Mutations in a nanobody modelled against a Nonlabens addiction module component

The target is an addiction module component from Nonlabens, possibly a single domain of the protein. Its site combines helical surfaces with neighbouring loops and the C-terminal tail. All structures and binding changes here are computed predictions rather than measurements.

Target sequence: MKKEASIIIHQLRTAVHPEKKLMEIWRELELYEDDEKEETLADLDTKRQEFMAQGDEEFGNMLEKIITDIRIGIKPPQPKNVPKRF

Starting nanobody (VHH) sequence: EVQLVESGGGLVQPGGSLRLSCAASGFTFMLSSMSWVRQAPGKGLEWIGRIGLFNYTDYNPSLKSLVTISRDNSKNTLYLQMNSLRAEDTATYYCAKNKSDYGFYSDDIDDLDYWGQGTTVTVSS

Backbone model:
């Protein structure tokens, strides 16, 4: 089911572990139909522009990177238990 | 041109604390994942931890009580705070840039494509 951009933004800004939350959301987005995914990305880009205009450039720049990476076909990393290397 | 320059190493007494810095340039620092790695004399590389988007951190479990990784995106500077230092923490400490910006589960040394020259920490009486 398509998640609203405002809910995505709220979840990212309030998460205890926002990078982990982002990966969960991204994996969900990759399950959308192509038109629903693009609609969600366009709505997120509108929110990005609002953040840039309000002077929240750090969050706006992070959204820009995420939207761009998804649009060019970069895949979300998969969660795994990876042992430390020494 | 990616450049990473560590500083802040030196001699410290056991039980002491030290903060290392890594000055970064040549890439979009705030959007990148960065790691700290150390190498004790005559030993292999040991991954310490990573900081990524939103300043999320992930640590080597054996070191997590001794270290804190942070960064100041306005200064393009990565930090490693070390506390309660022991002789076994004597090492050369490197900062490195991860290839993967989103790999918060990855502690793979092979994911580190740019490295600083290192700064040496000696813990001795």
């Amino acid at each position: 089911m398509k998640k609203e951009a405002s809910i995505i933004i709220h979840q990212l800004r309030t998460a205890v572990h926002p990078e982990k939350k982002l990966m969960e959301i991204w994996r969900e987005l990759e399950l959308y139909e192509d038109d629903e995914k693009e609609e969600t990305l366009a709505d997120l880009d509108t929110k990005r522009q609002e953040f840039m205009a309000q002077g929240d450039e750090e969050f706006g720049n992070m959204l820009e990177k995420i939207i761009t990476d998804i649009r060019i076909g970069i895949k979300p990393p998969q969660p795994k238990n990876v042992p430390k290397r020494f | 041109e990616v450049q990473l320059v560590e500083s802040g190493g030196g001699l410290v007494q056991p039980g002491g604390s030290l903060r290392l810095s890594c000055a970064a340039s040549g890439f979009t620092f705030m959007l990148s994942s960065m790691s700290w790695v150390r190498q004790a004399p005559g030993k292999g590389l040991e991954w310490i931890g990573r900081i990524g988007l939103f300043n999320y951190t992930d640590y080597n479990p054996s070191l997590k009580s001794l270290v804190t990784i942070s960064r100041d995106n306005s200064k393009n500077t990565l930090y490693l705070q070390m506390n309660s230092l022991r002789a076994e923490d004597t090492a050369t400490y490197y900062c490195a840039k991860n290839k993967s910006d989103y790999g918060f589960y990855s502690d793979d040394i092979d994911d580190l494509d740019y490295w600083g020259q290192g700064t040496t920490v000696t813990v001795s009486s």

Numbering runs sequentially along each chain and follows no antibody scheme. Initially, binder M30 and L31 in CDR1 lie along the target helix bearing E58 to K65. In CDR2, binder R50 and L53 meet target E19, and binder F54 rests on target P18, F59 and M62. In CDR3, binder Y102 sits among target L22, M23, W26, K65 and I66. Each design is made from the best so far, called the parent.

Modelling suggests that, upon D58E, Y102W and Y105F, the binder gains affinity. Binder W102 keeps the tyrosine's contacts, including the hydrogen bond to target D69, and also reaches target P77, so the larger ring may fill this hydrophobic patch better. Binder residue 105 moves from the fringe of the target's tail onto target K20 and M23, while binder E58 only grazes target H17. The individual contributions are unresolved, and all three mutations are carried forward.

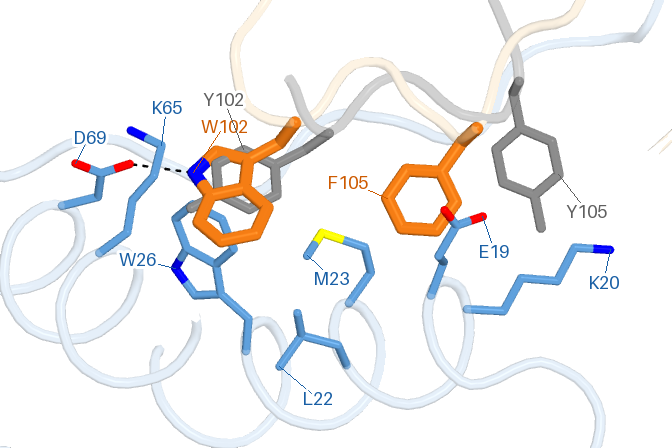
Y102W and Y105F, with old side chains in gray, new ones in orange, and target residues including K20, M23, W26 and D69 in blue. Here and below, any dashes link polar atoms that lie close in one sampled model; a bond that most other predictions lack is treated as absent in the text.

The binder bearing Y56H and W102F is predicted to engage the target far less tightly than the parent does. No reliable pose emerges. In the parent, binder Y56 rests on target H17 and E19, and binder W102 hydrogen-bonds to target D69. Both replacements are smaller, and phenylalanine has no side-chain donor, so either could contribute.

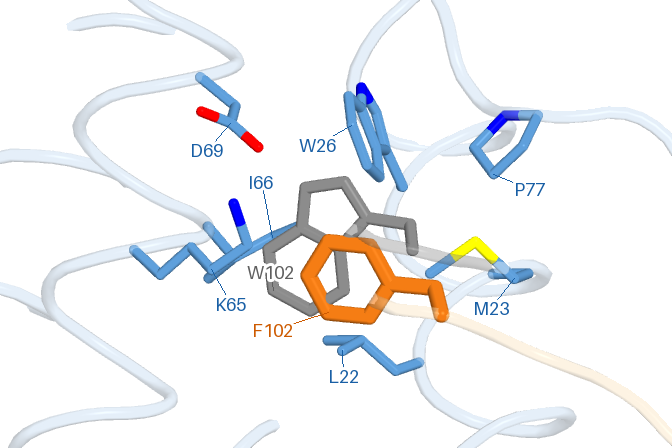
W102F among target L22, M23, W26, I66 and D69.

Carrying F105Y and D111E, the binder is expected to attach much less firmly. Binder F105 lies against target K20 and M23 in the parent, and binder D111 pairs with target K80. Both mutations are conservative, and with the variant's placement uncertain, the contacts do not explain the loss.

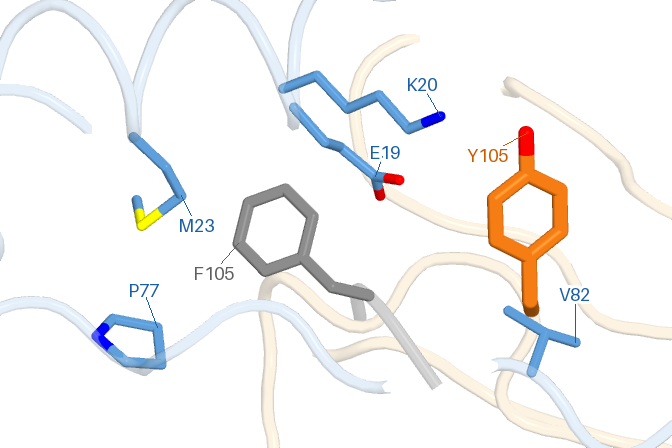
F105Y laid onto the parent's pose, near target K20, M23 and P77.

The computed effect of D101Q, W102Y and F105W is to weaken binding. Neutral glutamine at binder position 101 gives up the salt bridge to target K65. Binder Y102 still hydrogen-bonds to target D69 but loses target M23, K65 and P77, and binder residue 105 leaves target K20 and M23 for P77 and K80. Thinner packing and the missing charge pair are both plausible causes, and the parent is retained.

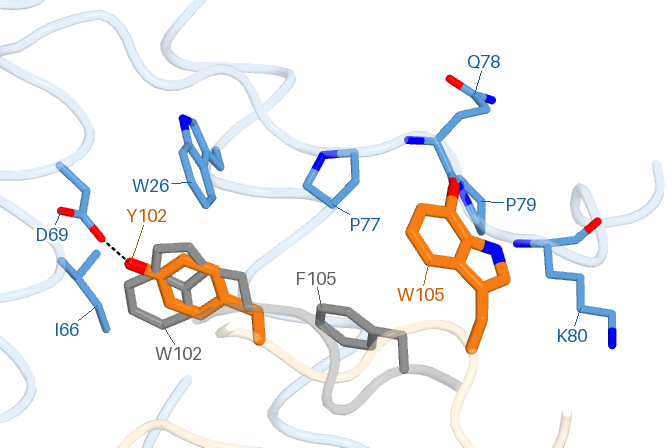
W102Y and F105W with target W26, I66, D69, P77 and K80.

One would expect the G52P and D107T variant to bind far more weakly than the parent. Binder G52 only brushes target E19, as binder D107 does target P83 and F86, and the variant cannot be placed with confidence. Proline restricts the backbone and might distort CDR2, but that remains an inference.

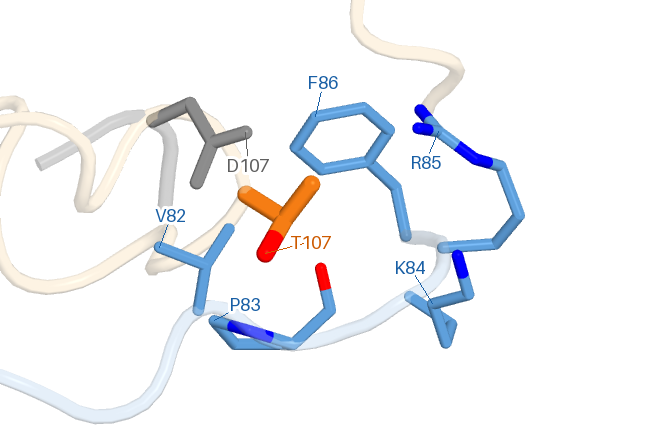
D107T laid onto the parent's pose, beside target V82 to F86.

Following L31F and D108E, the binder is predicted to bind more weakly. Binder L31 touches target N61, M62 and K65, whereas phenylalanine keeps only K65. Binder M30 and L53 also lose packing, suggesting that the ring fits poorly against the helix and disturbs its surroundings. Binder E108 gains contact with target K84, but the pair is not kept.

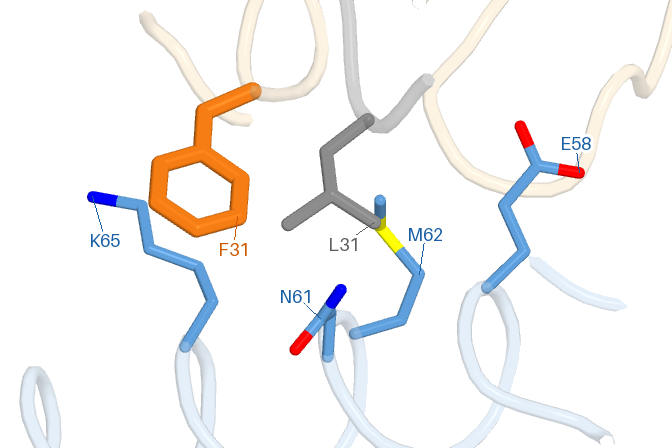
L31F beside target E58, N61, M62 and K65.

Modelling suggests that F54Y and F104S cost the binder much of its affinity. The variant has no dependable pose. In the parent, binder F54 sits against target P18, E58 and F59, where an added hydroxyl may be hard to accommodate. Binder F104 covers target E19 and M23, a surface that serine is probably too small to span.

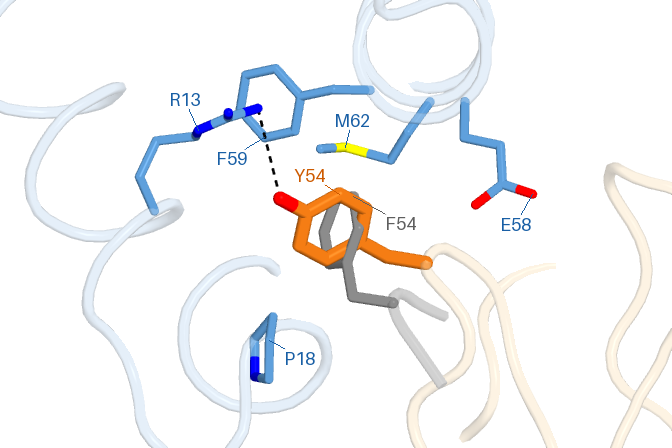
F54Y with target P18, E58, F59 and M62.

The binder bearing N98S and F105Y is predicted to engage the target more tightly than the parent does. Binder Y105 retains target K20 and M23 and adds P79, while binder R71 gains a salt bridge to target E58. Neither residue at binder position 98 makes a lasting target contact, so any effect there is presumably indirect. Since F105Y fares badly alongside D111E, its companion mutation evidently matters. This design becomes the parent.

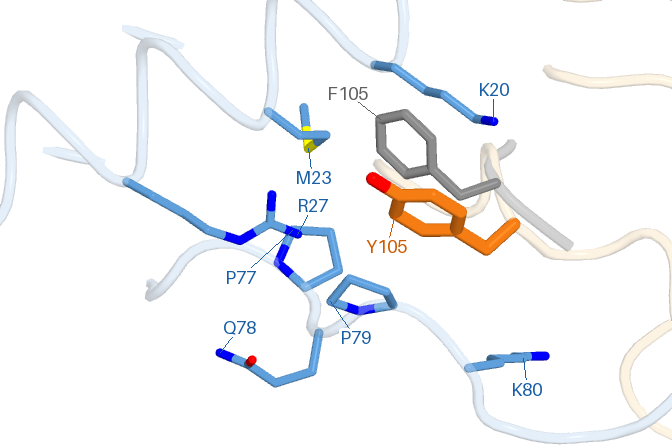
F105Y with target K20, M23, R27 and P79.

Carrying M30R and Y105R, the binder is expected to attach much less firmly. Binder residue 30 trades packing against target E57 and E58 for a hydrogen bond to target N61 and a salt bridge to target E64. Binder R105 keeps none of the tyrosine's contacts. The pose shifts and binder F54 loses its backbone hydrogen bond to target E58, so the new polar links appear to be poor compensation.

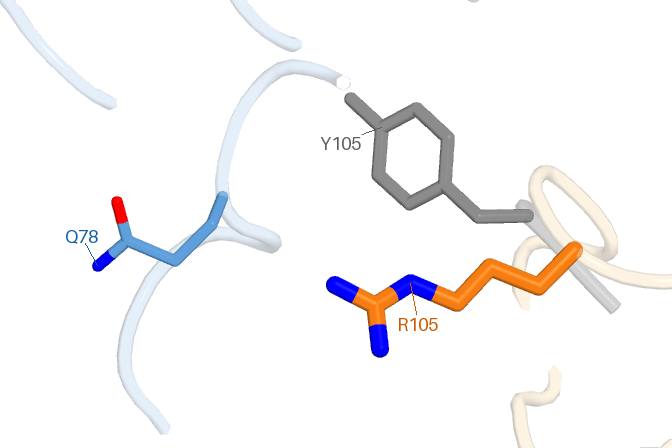
Y105R near target Q78, with the parent laid onto the new pose.

The computed effect of G52K and Y56H is to weaken binding sharply. Binder K52 forms a salt bridge with target E19, which glycine hardly touches, but that glutamate loses its salt bridge to binder R50 and its backbone hydrogen bond with binder L53. Lysine may therefore displace a better arrangement. Binder H56 keeps target P18 and exchanges packing on target H17 for a hydrogen bond to the backbone of target V16.

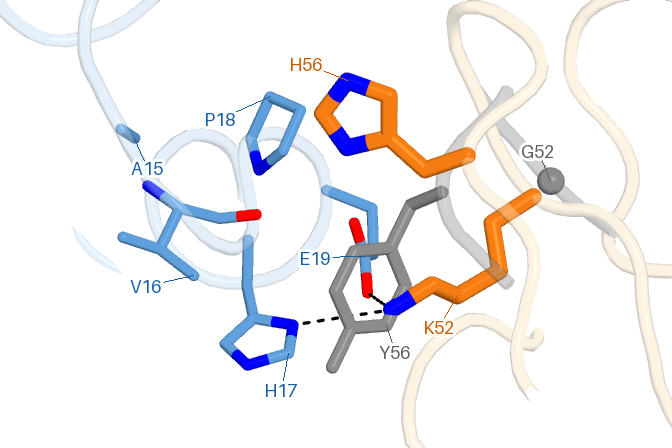
Y56H and G52K beside target A15 to E19.

One would expect the L31Y, E58D and D101E variant to bind far more weakly than the parent. No convincing complex is found. The mutations put a bulky ring where binder L31 meets the target helix, shorten binder E58, which now pairs with target K84, and lengthen binder D101, which pairs with target K65. Preserving charge need not preserve salt-bridge geometry, although the cause here is unresolved.

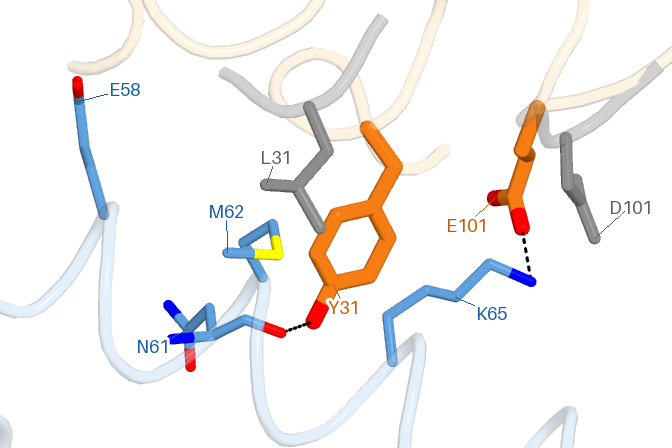
L31Y and D101E with target E58, N61, M62 and K65.

Following L53E and Y56Q, predicted binding is much weaker. Binder L53 lies against target E19 and M62, so glutamate would bring a negative charge beside an acidic residue. Glutamine removes the ring that binder Y56 lays on target H17 and P18. Both explanations rest on the parent's structure, because the variant's pose is uncertain.

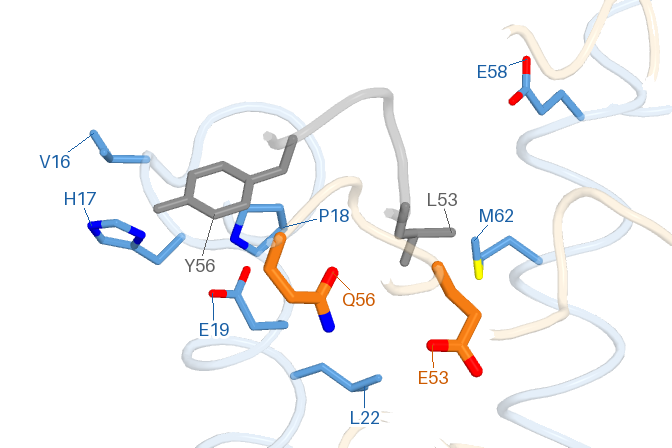
L53E and Y56Q with target H17, P18, E19 and M62.

Modelling suggests that, upon L53I and Y105E, the binder loses affinity. Binder I53 preserves the backbone hydrogen bond to target E19 but no longer reaches target M62, perhaps because it branches closer to the backbone. Binder E105 keeps target M23 and P79, loses K20 and forms a salt bridge with target R27. The pairing of binder R71 with target E58 also disappears, and the parent stands.

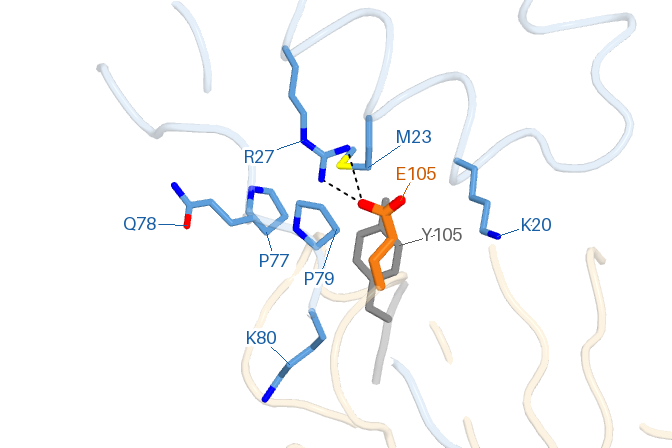
Y105E with target K20, M23, R27 and P79.

The binder bearing L53R, F54M and D107N is predicted to engage the target far less tightly than the parent does. Its position on the target is unresolved. Binder L53 and F54 both contact target M62 in the parent, and a charged chain next to a flexible methionine may cover it poorly. Asparagine also removes the charge that pairs binder D107 with target K84.

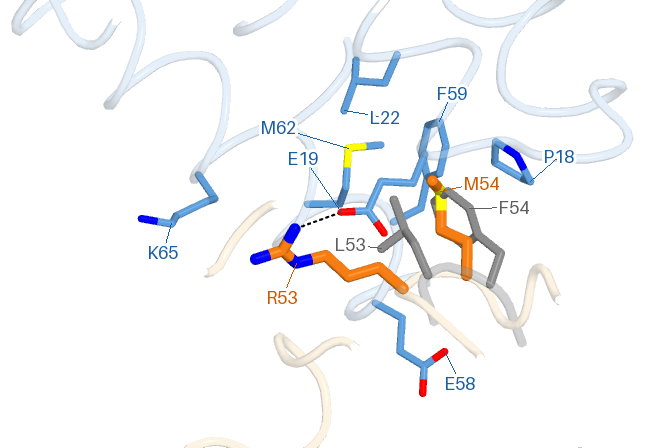
F54M and L53R with target P18, E19, F59 and M62.

Carrying L31D and L53V, the binder is expected to attach much less firmly. Both binder leucines touch target M62 in the parent. Aspartate would place a charge beside that nonpolar side chain, and valine may be too short to reach it, though there is no trustworthy pose to confirm either idea.

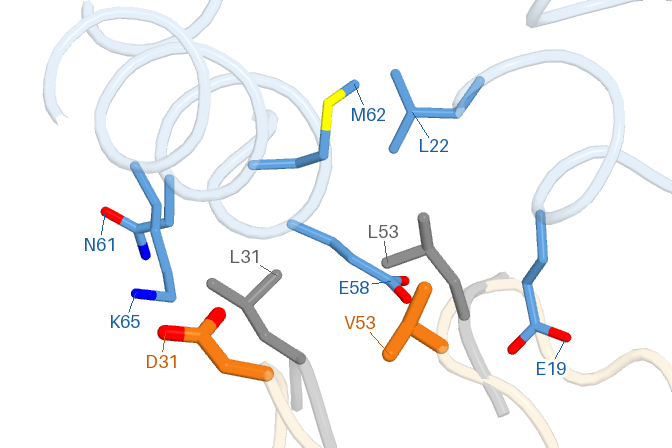
L53V and L31D laid onto the parent's pose, near target E19, N61, M62 and K65.

The computed effect of L53G and Y59L is to weaken binding greatly. No well-defined pose results. Glycine removes the side chain that meets target E19 and M62 and may loosen CDR2. Binder Y59 has no persistent target contact, so any contribution from replacing it probably arises within the nanobody.

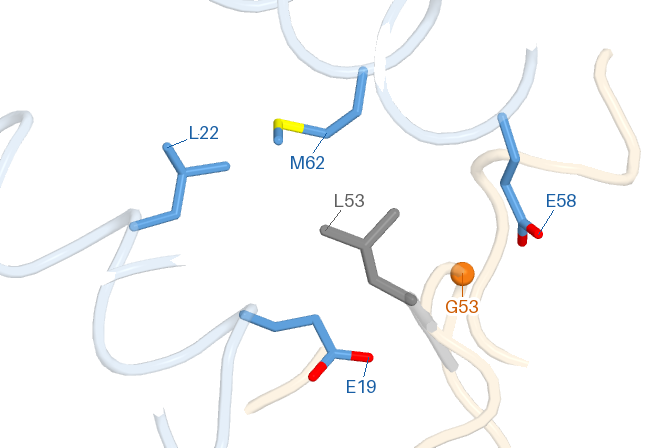
L53G with target E19, L22, E58 and M62.

One would expect the L31Y and L53F variant to bind far more weakly than the parent. Binder F53 moves to target N61, M62 and K65, abandoning the backbone hydrogen bond to target E19, while binder Y31 retains only target K65. Binder Y56 gains a hydrogen bond to target H17, but binder F54 loses its backbone bond to target E58. The rings seem too large for the space the leucines share.

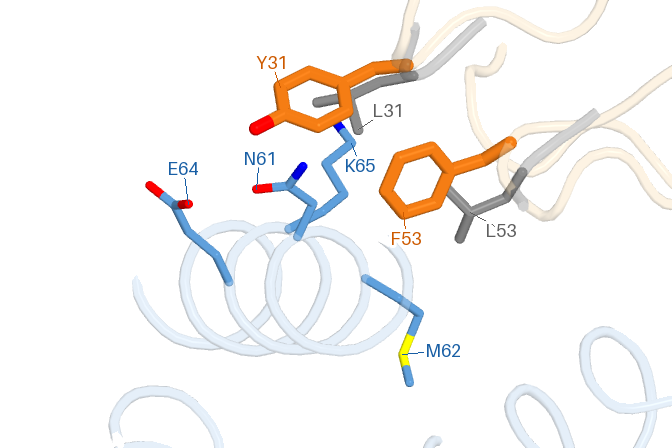
L53F and L31Y near target N61, M62 and K65, with the parent laid onto the new pose.

Following S98N and W102Y, which restore two starting residues, predicted binding is much weaker. Binder Y102 keeps the tryptophan's partners, including the hydrogen bond to target D69, and binder residue 98 still lacks a stable contact, so local contacts explain little. Elsewhere, binder F54 loses its packing and backbone bond with target E58, hinting at a change in how the binder sits.

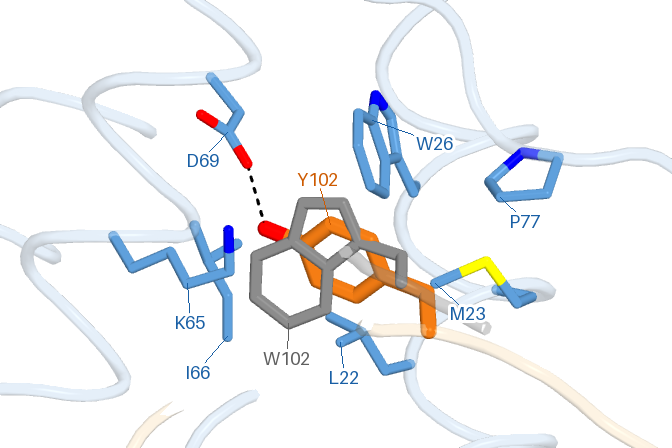
W102Y among target L22, W26, I66, D69 and P77.

Modelling suggests that, upon S100D and D101R, the binder gains affinity. Binder D101 pairs with target K65 but lies near the like charge of target D69. Arginine instead forms a salt bridge with target D69, lies along target K65 and I74, and makes a backbone hydrogen bond to that lysine. Turning repulsion into attraction is a plausible explanation, although binder D100, despite having no consistent contact, may contribute. Binder Y105 also gains a backbone hydrogen bond to target K80, and both mutations are kept.

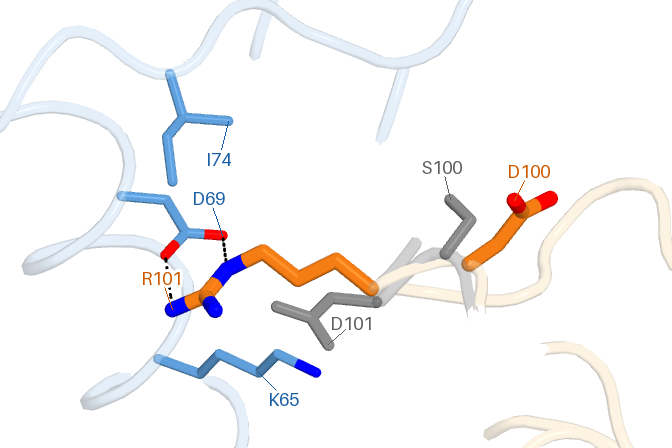
D101R and S100D with target K65, D69 and I74.

This last design is the best overall and is predicted to bind far more strongly than the starting nanobody, with moderate confidence in its modelled interface. It carries D58E, N98S, S100D, D101R and Y102W, with position 105 restored to tyrosine.

Final sequence: EVQLVESGGGLVQPGGSLRLSCAASGFTFMLSSMSWVRQAPGKGLEWIGRIGLFNYTEYNPSLKSLVTISRDNSKNTLYLQMNSLRAEDTATYYCAKSKDRWGFYSDDIDDLDYWGQGTTVTVSS

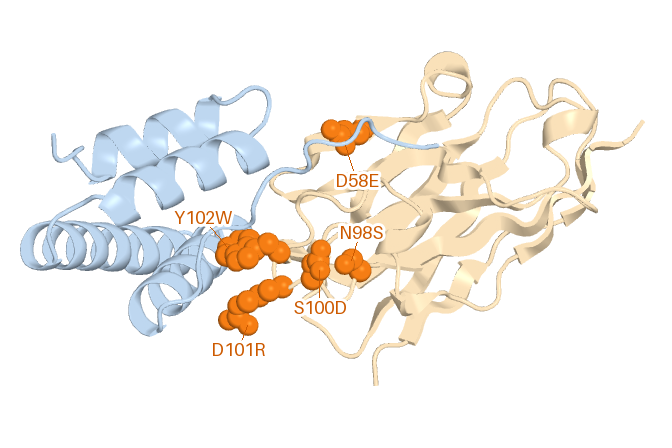
The whole final complex, with the target in pale blue, the binder in pale orange and side chains that differ from the start as orange spheres.

The predictions favor a closely fitted hydrophobic centre bordered by complementary charges, although every preference is inferred from mutations made in combination. In CDR3, they favor tryptophan at 102 against target L22, W26, M62, I66 and P77, with a hydrogen bond to target D69. Beside it, they favor arginine at 101 facing the same aspartate, accompanied by binder S98 and D100, and aromatic rings at 104 and 105 over target M23 and P77. In CDR1 and CDR2, they favor leucines at 31 and 53 around target M62, phenylalanine at 54 and tyrosine at 56 against target P18, and glycine at 52, leaving target E19 to binder R50 and L53. At the edge, acidic binder residues 58, 107, 108, 110 and 111 complement target K80, K84 and R85.

The predictions disfavor designs with rings or an acid at binder position 31, replacements for leucine at 53, proline or lysine at 52, smaller rings at 102, or charges at 105. A new salt bridge alone is no assurance of better predicted binding, particularly when it comes at the expense of existing packing or backbone hydrogen bonds.